# How two binder helices meet a Nostoc NYN domain

What stands out on this target surface? An isoleucine, on a helix lined with both greasy and charged neighbours. In the starting model, four hydrophobic side chains from two binder helices rest against it, while charged and polar groups surround the contact.

The target is an NYN domain-containing protein from Nostoc, and the binder is a minibinder of 66 residues. Every structure and outcome here is computed: a prediction model's scoring of the interface, not a laboratory measurement, decides how each step fares. Whether any of these designs really binds is unknown.

Target sequence: MFFIDGENIVSRYQAMLKKGSIPKQPDCFFHEQDIYLWRPLNGIPDEPQYQNEFIRAYYYTSVTGDDVKFNAVFNSLKKIVTLAAKSQTLYPVLLKKDRKEIKAKGVDIQMTVDILSHVFQNNVDTVCLFSGDGDYVPVVREVISRGKKIFIGAFSDGFNSYLKQLADEIIDLDLIYFEQL

Starting binder sequence: MLSLEELLREFVDLGIDEMKRMIIEYFIKLAKDDDDISGEDFQKLIVKLVRILFRAYAERRRRRRQ

This is the structural model for those sequences.
Amino acid sequence: MFFIDGENIVSRYQAMLKKGSIPKQPDCFFHEQDIYLWRPLNGIPDEPQYQNEFIRAYYYTSVTGDDVKFNAVFNSLKKIVTLAAKSQTLYPVLLKKDRKEIKAKGVDIQMTVDILSHVFQNNVDTVCLFSGDGDYVPVVREVISRGKKIFIGAFSDGFNSYLKQLADEIIDLDLIYFEQL
Amino acid sequence: MLSLEELLREFVDLGIDEMKRMIIEYFIKLAKDDDDISGEDFQKLIVKLVRILFRAYAERRRRRRQ
């Protein structure tokens, strides 16, 4: 199962651009205000040797605003399913933030509980986490302790070293989305 | 704010989806009220609670199948 922290992935992409990295496939990323959208037009990256182990994807992001904005972002996320690889199913998980409280922890909490729920119910053999945030180290340790494989997809910018060491496999987003000089 | 023991008492006889929703609400409220806890320490607390609750849920489901 893929678990995608949309805000982390898009924010780290933007940080790579700011550092002068030359993008490939820039149309896959969109960031405007509090909207963080990654649209992998050729499907969500995986390791070819695992032969479609990652058929379900949960995409987590949040928005501040009214129901009109919420529905517009939700519909944009659903379009990823129609553009993604034929064998992958995308499940958008969109959280509504308070206008007065711009706290990012809601996505982290939701994603952590969902990962652990699938692991404890034995619904998954391999967890693929798309985030480099070291705050996920405790979740990753629990996944490992339950005998599950853990794959981590991230950009090099801000990729936590402990998280990198725990991964069974790393999906290097730099190789996919940036020119290698 | 509910303590860990109070939260466990409220989860008796809940389904998985309701249990998940209540856990998420609890931690969102906790994150709003306590800015001093580190993100990693906060995640450790989530892992601990979810482990305990899913263990209790699995035990109740096993007994009901007998």

The isoleucine is target Ile109. Binder residues Ile24 and Phe27 reach it from helix 2, Phe42 and Ile46 from helix 3. Each step below is compared with the reference, the best design so far, which at first is the starting design.

## The Ile109 patch and its flanks

What happens when Phe27Glu and Val47Tyr are made together?

Phe27, on binder helix 2, packs on target Ile109. Val47, on helix 3, sits among target Leu116, Pro138, Val139 and Glu142. The pair is predicted to strongly destabilize the complex, so the reference stays as it is. The model no longer places the binder reliably, and new contacts cannot be read. A plausible reason is that glutamate puts a negative charge where an aromatic ring met a hydrophobic side chain, though the share of each substitution is unknown.

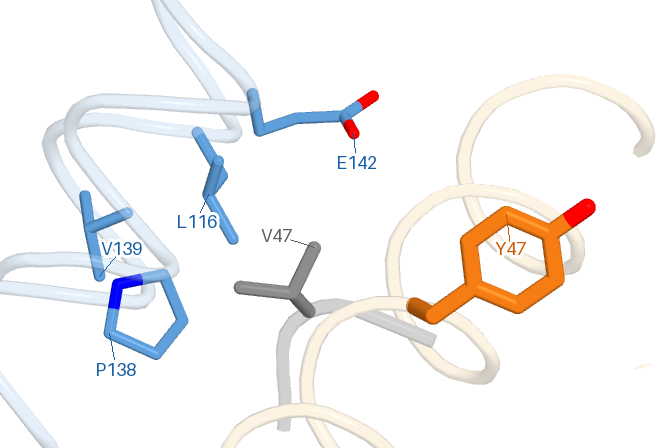
Val47Tyr laid onto the earlier design's pose, with the old side chain in gray, the new one in orange and target residues Leu116, Pro138, Val139 and Glu142 in blue. Here and below, any dashes link polar atoms that lie close in one sampled model; the text goes by what most predictions agree on, which may be fewer bonds.

What do Ala31Arg and Leu49Phe do as a pair?

Ala31, near the end of helix 2, makes a small contact with target Lys105. Leu49, on helix 3, has no steady contact with the target. Together the substitutions are predicted to stabilize the complex, and both join the reference. Arg31 now hydrogen-bonds to the backbone of Lys105, forms a salt bridge with Asp108 and packs on Ile109. Binder Gln43 also gains a hydrogen bond to Asp108. The opposite charges of Arg31 and Asp108 probably help; Phe49 still touches nothing steadily, so its part is unclear.

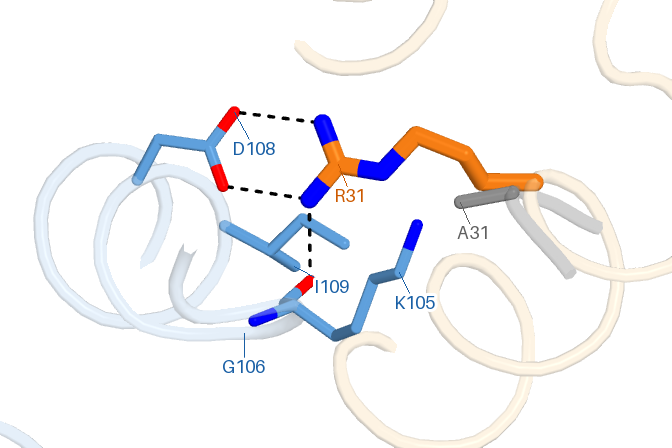
Ala31Arg beside target residues Lys105, Gly106, Asp108 and Ile109.

## Along helix 2, from Gln121 to the loop

How does the complex respond to Ile16Glu, Ile28Asn and Val50Ala?

In the reference, Ile16 packs on target Gln121, Ile28 on Gly106 and Ile109, and Val50, across on helix 3, on Leu116 and Phe120. This step is predicted to destabilize the complex, and none of it is kept. Glu16 gains a hydrogen bond to Ser117, but Asn28 and Ala50 keep only traces of the old contacts, and binder Phe54 loses its packing on Gln121. Lost hydrophobic contact at positions 28 and 50 is the likeliest reason, with the effect of Glu16 left unresolved.

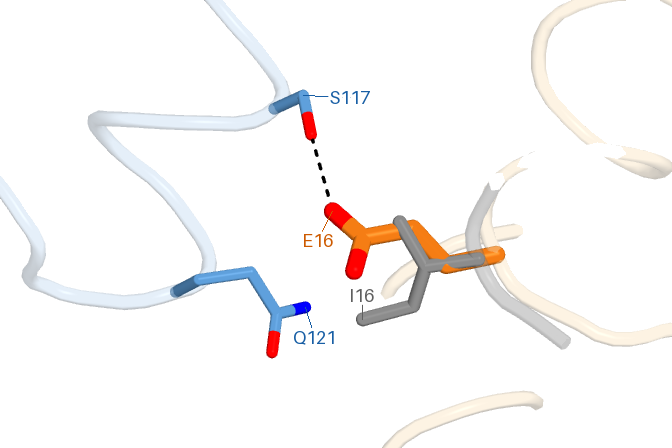
Ile16Glu beside target residues Ser117 and Gln121.

What if Ile23Val is combined with Phe27Glu?

Ile23 only grazes target Val113, whereas Phe27 lies against Ile109. The combination is predicted to destabilize the complex strongly, and the reference is unchanged. Again the model offers no dependable arrangement from which to read contacts. Since valine is a mild change from isoleucine, the charge introduced at position 27 is the more likely cause, but this step does not separate the two.

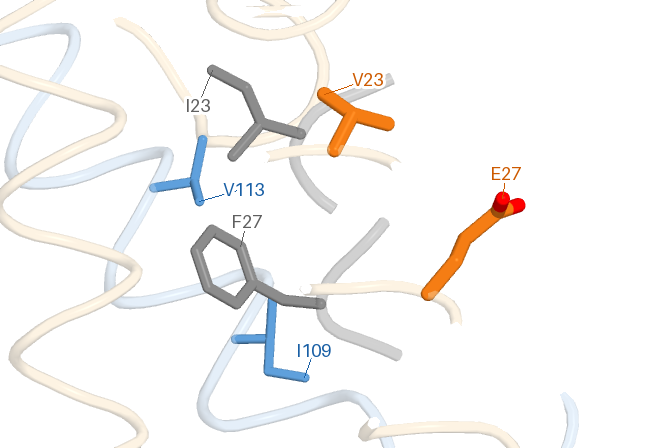
Phe27Glu and Ile23Val laid onto the earlier design's pose, with target residues Ile109 and Val113.

Can Ile28Val, Arg31Trp and Val47Trp work together?

Ile28 packs on target Gly106 and Ile109. Arg31 pairs with Asp108, hydrogen-bonds to the backbone of Lys105 and touches Ile109, while Val47 fills the space beside Leu116, Pro138, Val139 and Glu142. A large loss is the result: the trio is predicted to destabilize the complex strongly, and the reference carries on without it. The binder's placement is too uncertain to show what the new side chains touch. Tryptophan at 31 removes the positive charge facing Asp108, and at 47 it is far bulkier than valine; either could contribute.

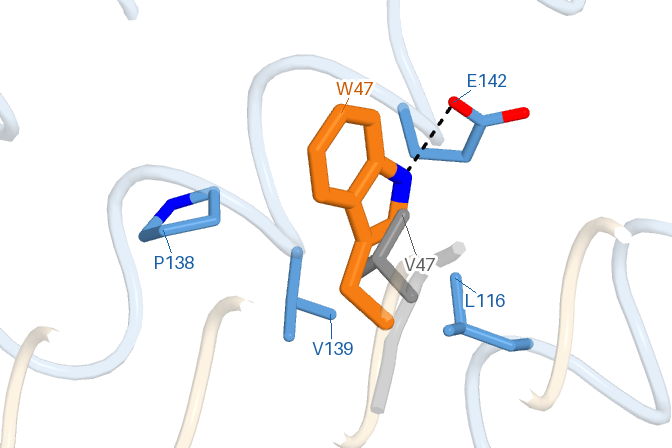
Val47Trp beside target residues Leu116, Pro138, Val139 and Glu142.

## The Ser117 and Phe120 corner

What follows from Ile24Val, Asp35Pro and Phe54Tyr?

Ile24 packs on target Ile109, Gln110 and Val113. Asp35, in the loop between the binder helices, makes no steady contact in the reference. Phe54, on helix 3, lies against Ser117, Phe120 and Gln121. The three substitutions are predicted to stabilize the complex, and all are carried forward. Val24 keeps the contacts of isoleucine, Pro35 still touches nothing steadily, and Tyr54 keeps its packing while adding a hydrogen bond to Ser117. That added polar contact may explain some of the gain, though the step does not isolate it.

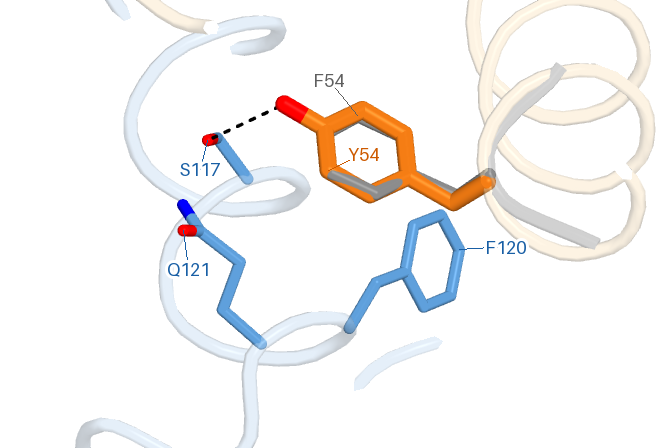
Phe54Tyr beside target residues Ser117, Phe120 and Gln121.

How do Val24Asn, Ile28Tyr and Arg31Tyr fare in one step?

All three positions lie on helix 2. Val24 touches target Ile109, Gln110 and Val113; Ile28 touches Gly106 and Ile109; Arg31 packs on Ile109 and pairs with Asp108. The step is predicted to be strongly destabilizing for the complex, and the reference holds. New contacts do form: Asn24 hydrogen-bonds to the backbone of Gln110, and Tyr28 hydrogen-bonds to Glu101. But Asn24 leaves Val113, Tyr31 packs on Lys105 instead of pairing with Asp108, and Gln43 loses its own hydrogen bond to Asp108. The missing charge pair is one likely reason among several.

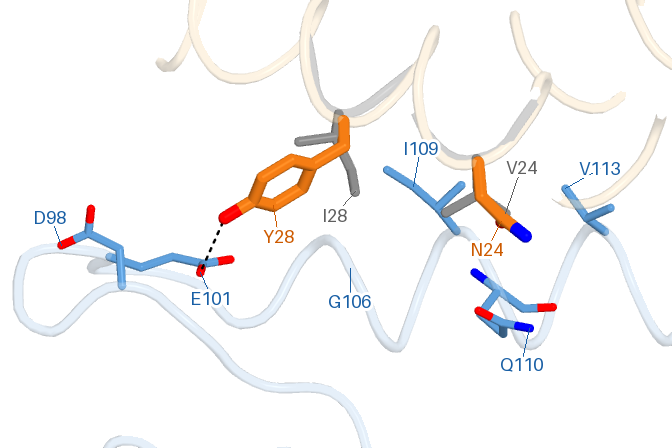
Val24Asn and Ile28Tyr beside target residues Asp98, Glu101, Gly106, Ile109, Gln110 and Val113.

What do Phe27Tyr and Tyr54Ser change?

Phe27 packs on target Ile109, and Tyr54 combines packing on Ser117, Phe120 and Gln121 with a hydrogen bond to Ser117. Together, these substitutions are predicted to destabilize the complex strongly, so neither is adopted. Tyr27 still packs on Ile109. Ser54 reaches only Phe120, and neighbouring binder Arg51 loses its packing on that same phenylalanine. Serine's small size probably leaves this corner underfilled, but a contribution from Tyr27 cannot be excluded.

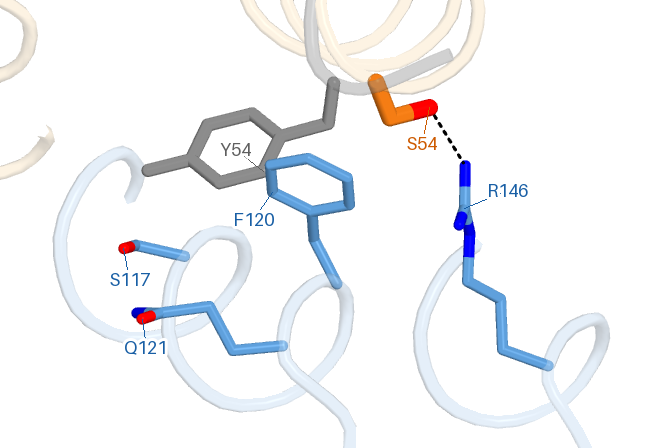
Tyr54Ser beside target residues Ser117, Phe120, Gln121 and Arg146.

## The loop edge and the Pro138 side

Does the interface accommodate Ile28Val with Gly39Gln?

Ile28 packs on target Gly106 and Ile109; Gly39, at the start of helix 3, scarcely meets Asp135. The two are predicted to destabilize the complex, and the reference remains in place. Val28 retains little of the old contact. Gln39 packs on Asp135, yet Glu40 beside it loses both its backbone hydrogen bond to Asp135 and its packing on Pro138, and Gln43 loses its packing on Thr112. The larger side chain at 39 may disturb its neighbours, while the shorter one at 28 gives up contact.

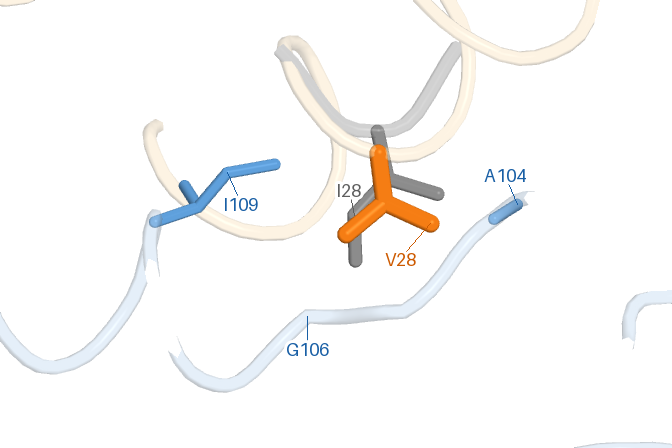
Ile28Val beside target residues Ala104, Gly106 and Ile109.

What about three lysines at once: Arg31Lys, Ile46Lys and Val47Lys?

Arg31 pairs with target Asp108 and packs on Ile109. Ile46 packs on Ile109 and Thr112, and Val47 on Leu116, Pro138, Val139 and Glu142. The complex is predicted to be strongly destabilized, and the reference does not change. No trustworthy placement emerges, so any new contacts are unknown. Lysine keeps the positive charge at 31, which makes the two charges placed in hydrophobic surroundings at 46 and 47 the likelier problem.

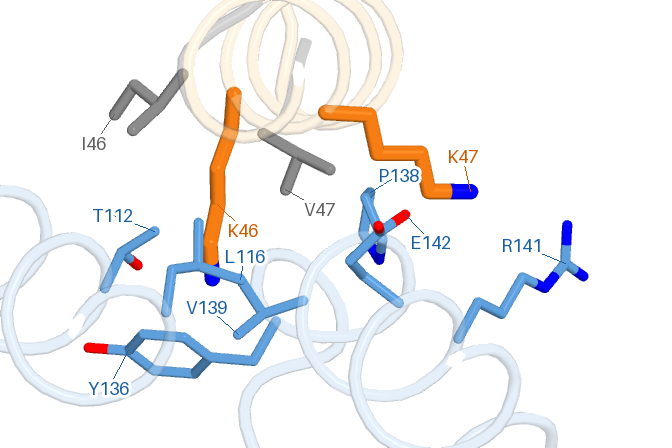
Ile46Lys and Val47Lys laid onto the earlier design's pose, with target residues Thr112, Leu116, Tyr136, Pro138, Val139, Arg141 and Glu142.

How does the model judge Arg31Ile, Ile46Phe and Arg51Ala?

Arg31 holds its salt bridge with target Asp108 and its contact with Ile109. Ile46 rests on Ile109 and Thr112. Arg51 packs on Phe120 and pairs with Glu142, although Arg146, of like charge, is close by. This combination is predicted to destabilize the complex to a large degree, and it is set aside. Its contacts cannot be read with confidence. Two positive partners for acidic target residues disappear together, a reasonable explanation that leaves the role of Phe46 open.

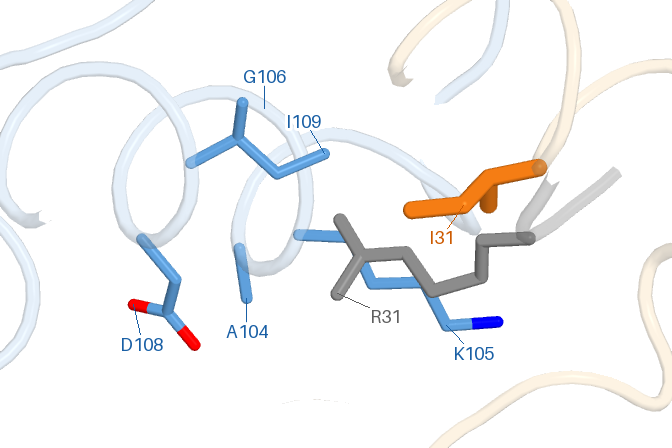
Arg31Ile beside target residues Ala104, Lys105, Gly106, Asp108 and Ile109.

## Around Asp108 and Thr112

Where do Val24Thr, Gln43Arg and Val50Met lead?

Val24 packs on target Ile109, Gln110 and Val113. Gln43 hydrogen-bonds to Asp108 and Thr112 and packs on Thr112, Asp135 and Pro138. Val50 covers Leu116 and Phe120. The step is predicted to neither stabilize nor destabilize the complex appreciably, and the reference is retained. Arg43 gains a salt bridge with Asp108, and Met50 spreads onto Val113 and Ser117. Against that, Thr24 keeps only Gln110, Ile46 loses Ile109 and Val47 loses Pro138. Gains and losses may roughly cancel.

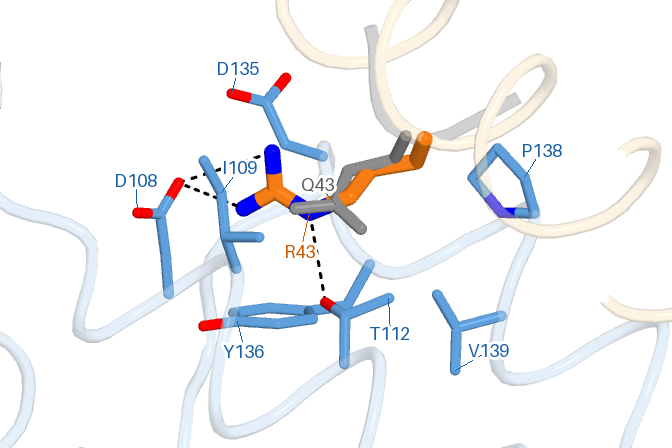
Gln43Arg beside target residues Asp108, Ile109, Thr112, Asp135, Tyr136, Pro138 and Val139.

What is the effect of Arg31Asn with Glu40His?

Arg31 pairs with target Asp108 and packs on Ile109; Glu40 packs on Pro138, and its backbone hydrogen-bonds to Asp135. The pair is predicted to destabilize the complex, and the reference is kept. His40 preserves both contacts of glutamate. Asn31 turns to Lys105, hydrogen-bonding to its backbone, but no longer pairs with Asp108. Ile28 also loses Gly106 and Ile109, despite new salt bridges from binder Lys32 and Asp36 to Glu101 and Lys103. Losing the positive charge at 31 is the most direct explanation.

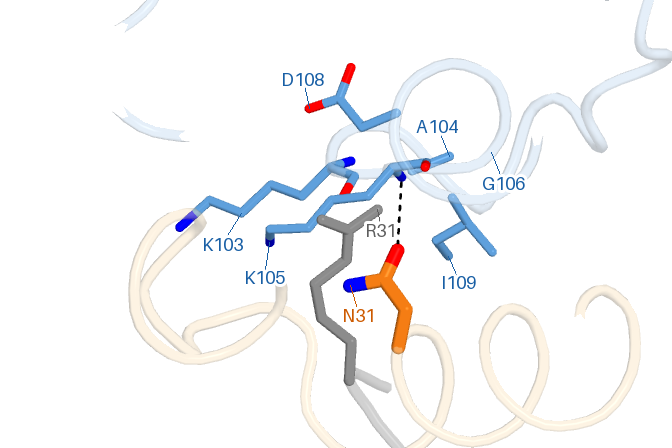
Arg31Asn beside target residues Lys103, Ala104, Lys105, Gly106, Asp108 and Ile109.

## The Gln121 end and the charged rim

What do Ile16Glu, Ala56Leu and Arg63Glu bring?

Ile16 packs on target Gln121, while Ala56 and Arg63, further along helix 3, have no steady target contact. The three are predicted to stabilize the complex, and all enter the reference. Glu16 now hydrogen-bonds to Gln121, a polar match that may help, but Tyr54 loses its hydrogen bond to Ser117. Leu56 and Glu63 still touch nothing steadily, so the contacts do not fully explain the gain.

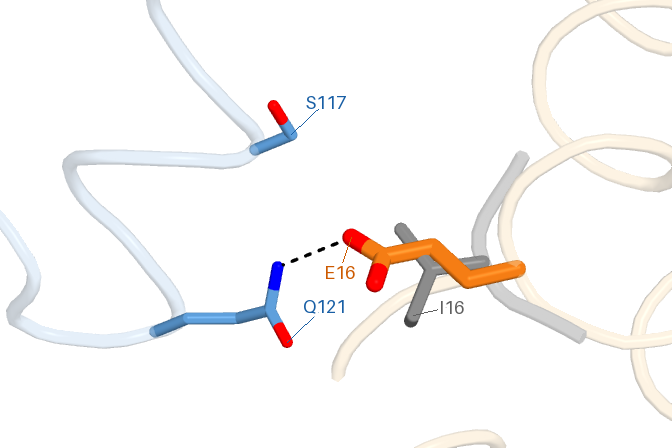
Ile16Glu beside target residues Ser117 and Gln121.

And what of Lys20Pro, Arg31Leu and Arg51Gln?

Lys20, on helix 2, packs on target Val113 and Ser117 and pairs with Asp114. Arg31 pairs with Asp108, and Arg51 with Glu142. The complex is predicted to be strongly destabilized, leaving the reference untouched. The new contacts cannot be trusted. Three positive charges facing acidic residues are lost, and proline fits poorly within a helix; the step cannot rank these causes.

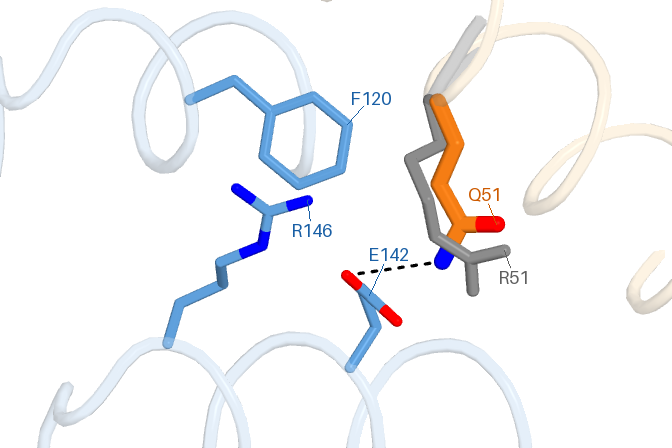
Arg51Gln beside target residues Phe120, Glu142 and Arg146.

## The complete interface

Which design stands as the best overall?

It is the reference carrying Ile16Glu, Ile24Val, Ala31Arg, Asp35Pro, Leu49Phe, Phe54Tyr, Ala56Leu and Arg63Glu. Compared with the start, the complex is predicted to be strongly stabilized.

Final binder sequence: MLSLEELLREFVDLGEDEMKRMIVEYFIKLRKDDPDISGEDFQKLIVKFVRILYRLYAERRRERRQ

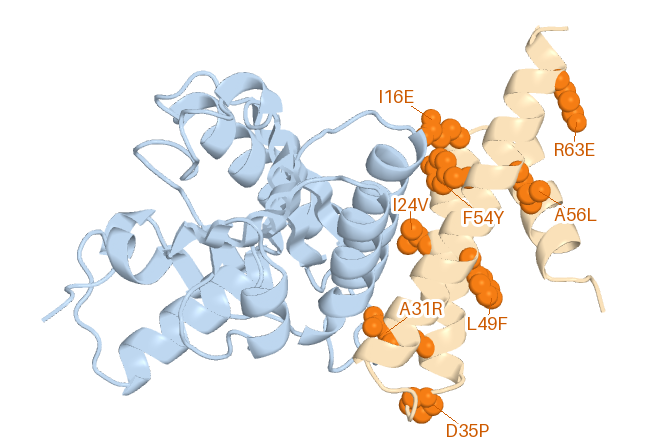
The whole final complex, with the target in pale blue, the binder in pale orange and the side chains that differ from the start as orange spheres.

## What this target wants from a binder

Which positions carry the interface, and what does each need?

The predictions favor a hydrophobic core around target Ile109: phenylalanine at binder 27 and isoleucine at 28 and 46. Every replacement tried at these positions belongs to a losing step, though always in company. Position 24 suits valine, and threonine is tolerated in one combination. Valine at 47 fits the Leu116 and Pro138 side; tyrosine, tryptophan and lysine there all appear in strongly losing steps. At 50, valine or methionine looks better supported than alanine.

Around this core, the predictions favor positive charge facing acidic target residues: Arg31 toward Asp108, Lys20 toward Asp114 and Arg51 toward Glu142. Position 43 can be glutamine or arginine. Tyrosine at 54 combines packing on Phe120 with polar character near Ser117, whereas serine is probably too small.

What is best avoided? Charge against the Ile109 patch, oversized side chains at 47, and loss of the positive charge at 31. Position 16 remains open, since glutamate occurs in both a losing and a winning step. The changes at 35, 49, 56 and 63 arrive with gains, but without steady target contacts their individual value is unproven.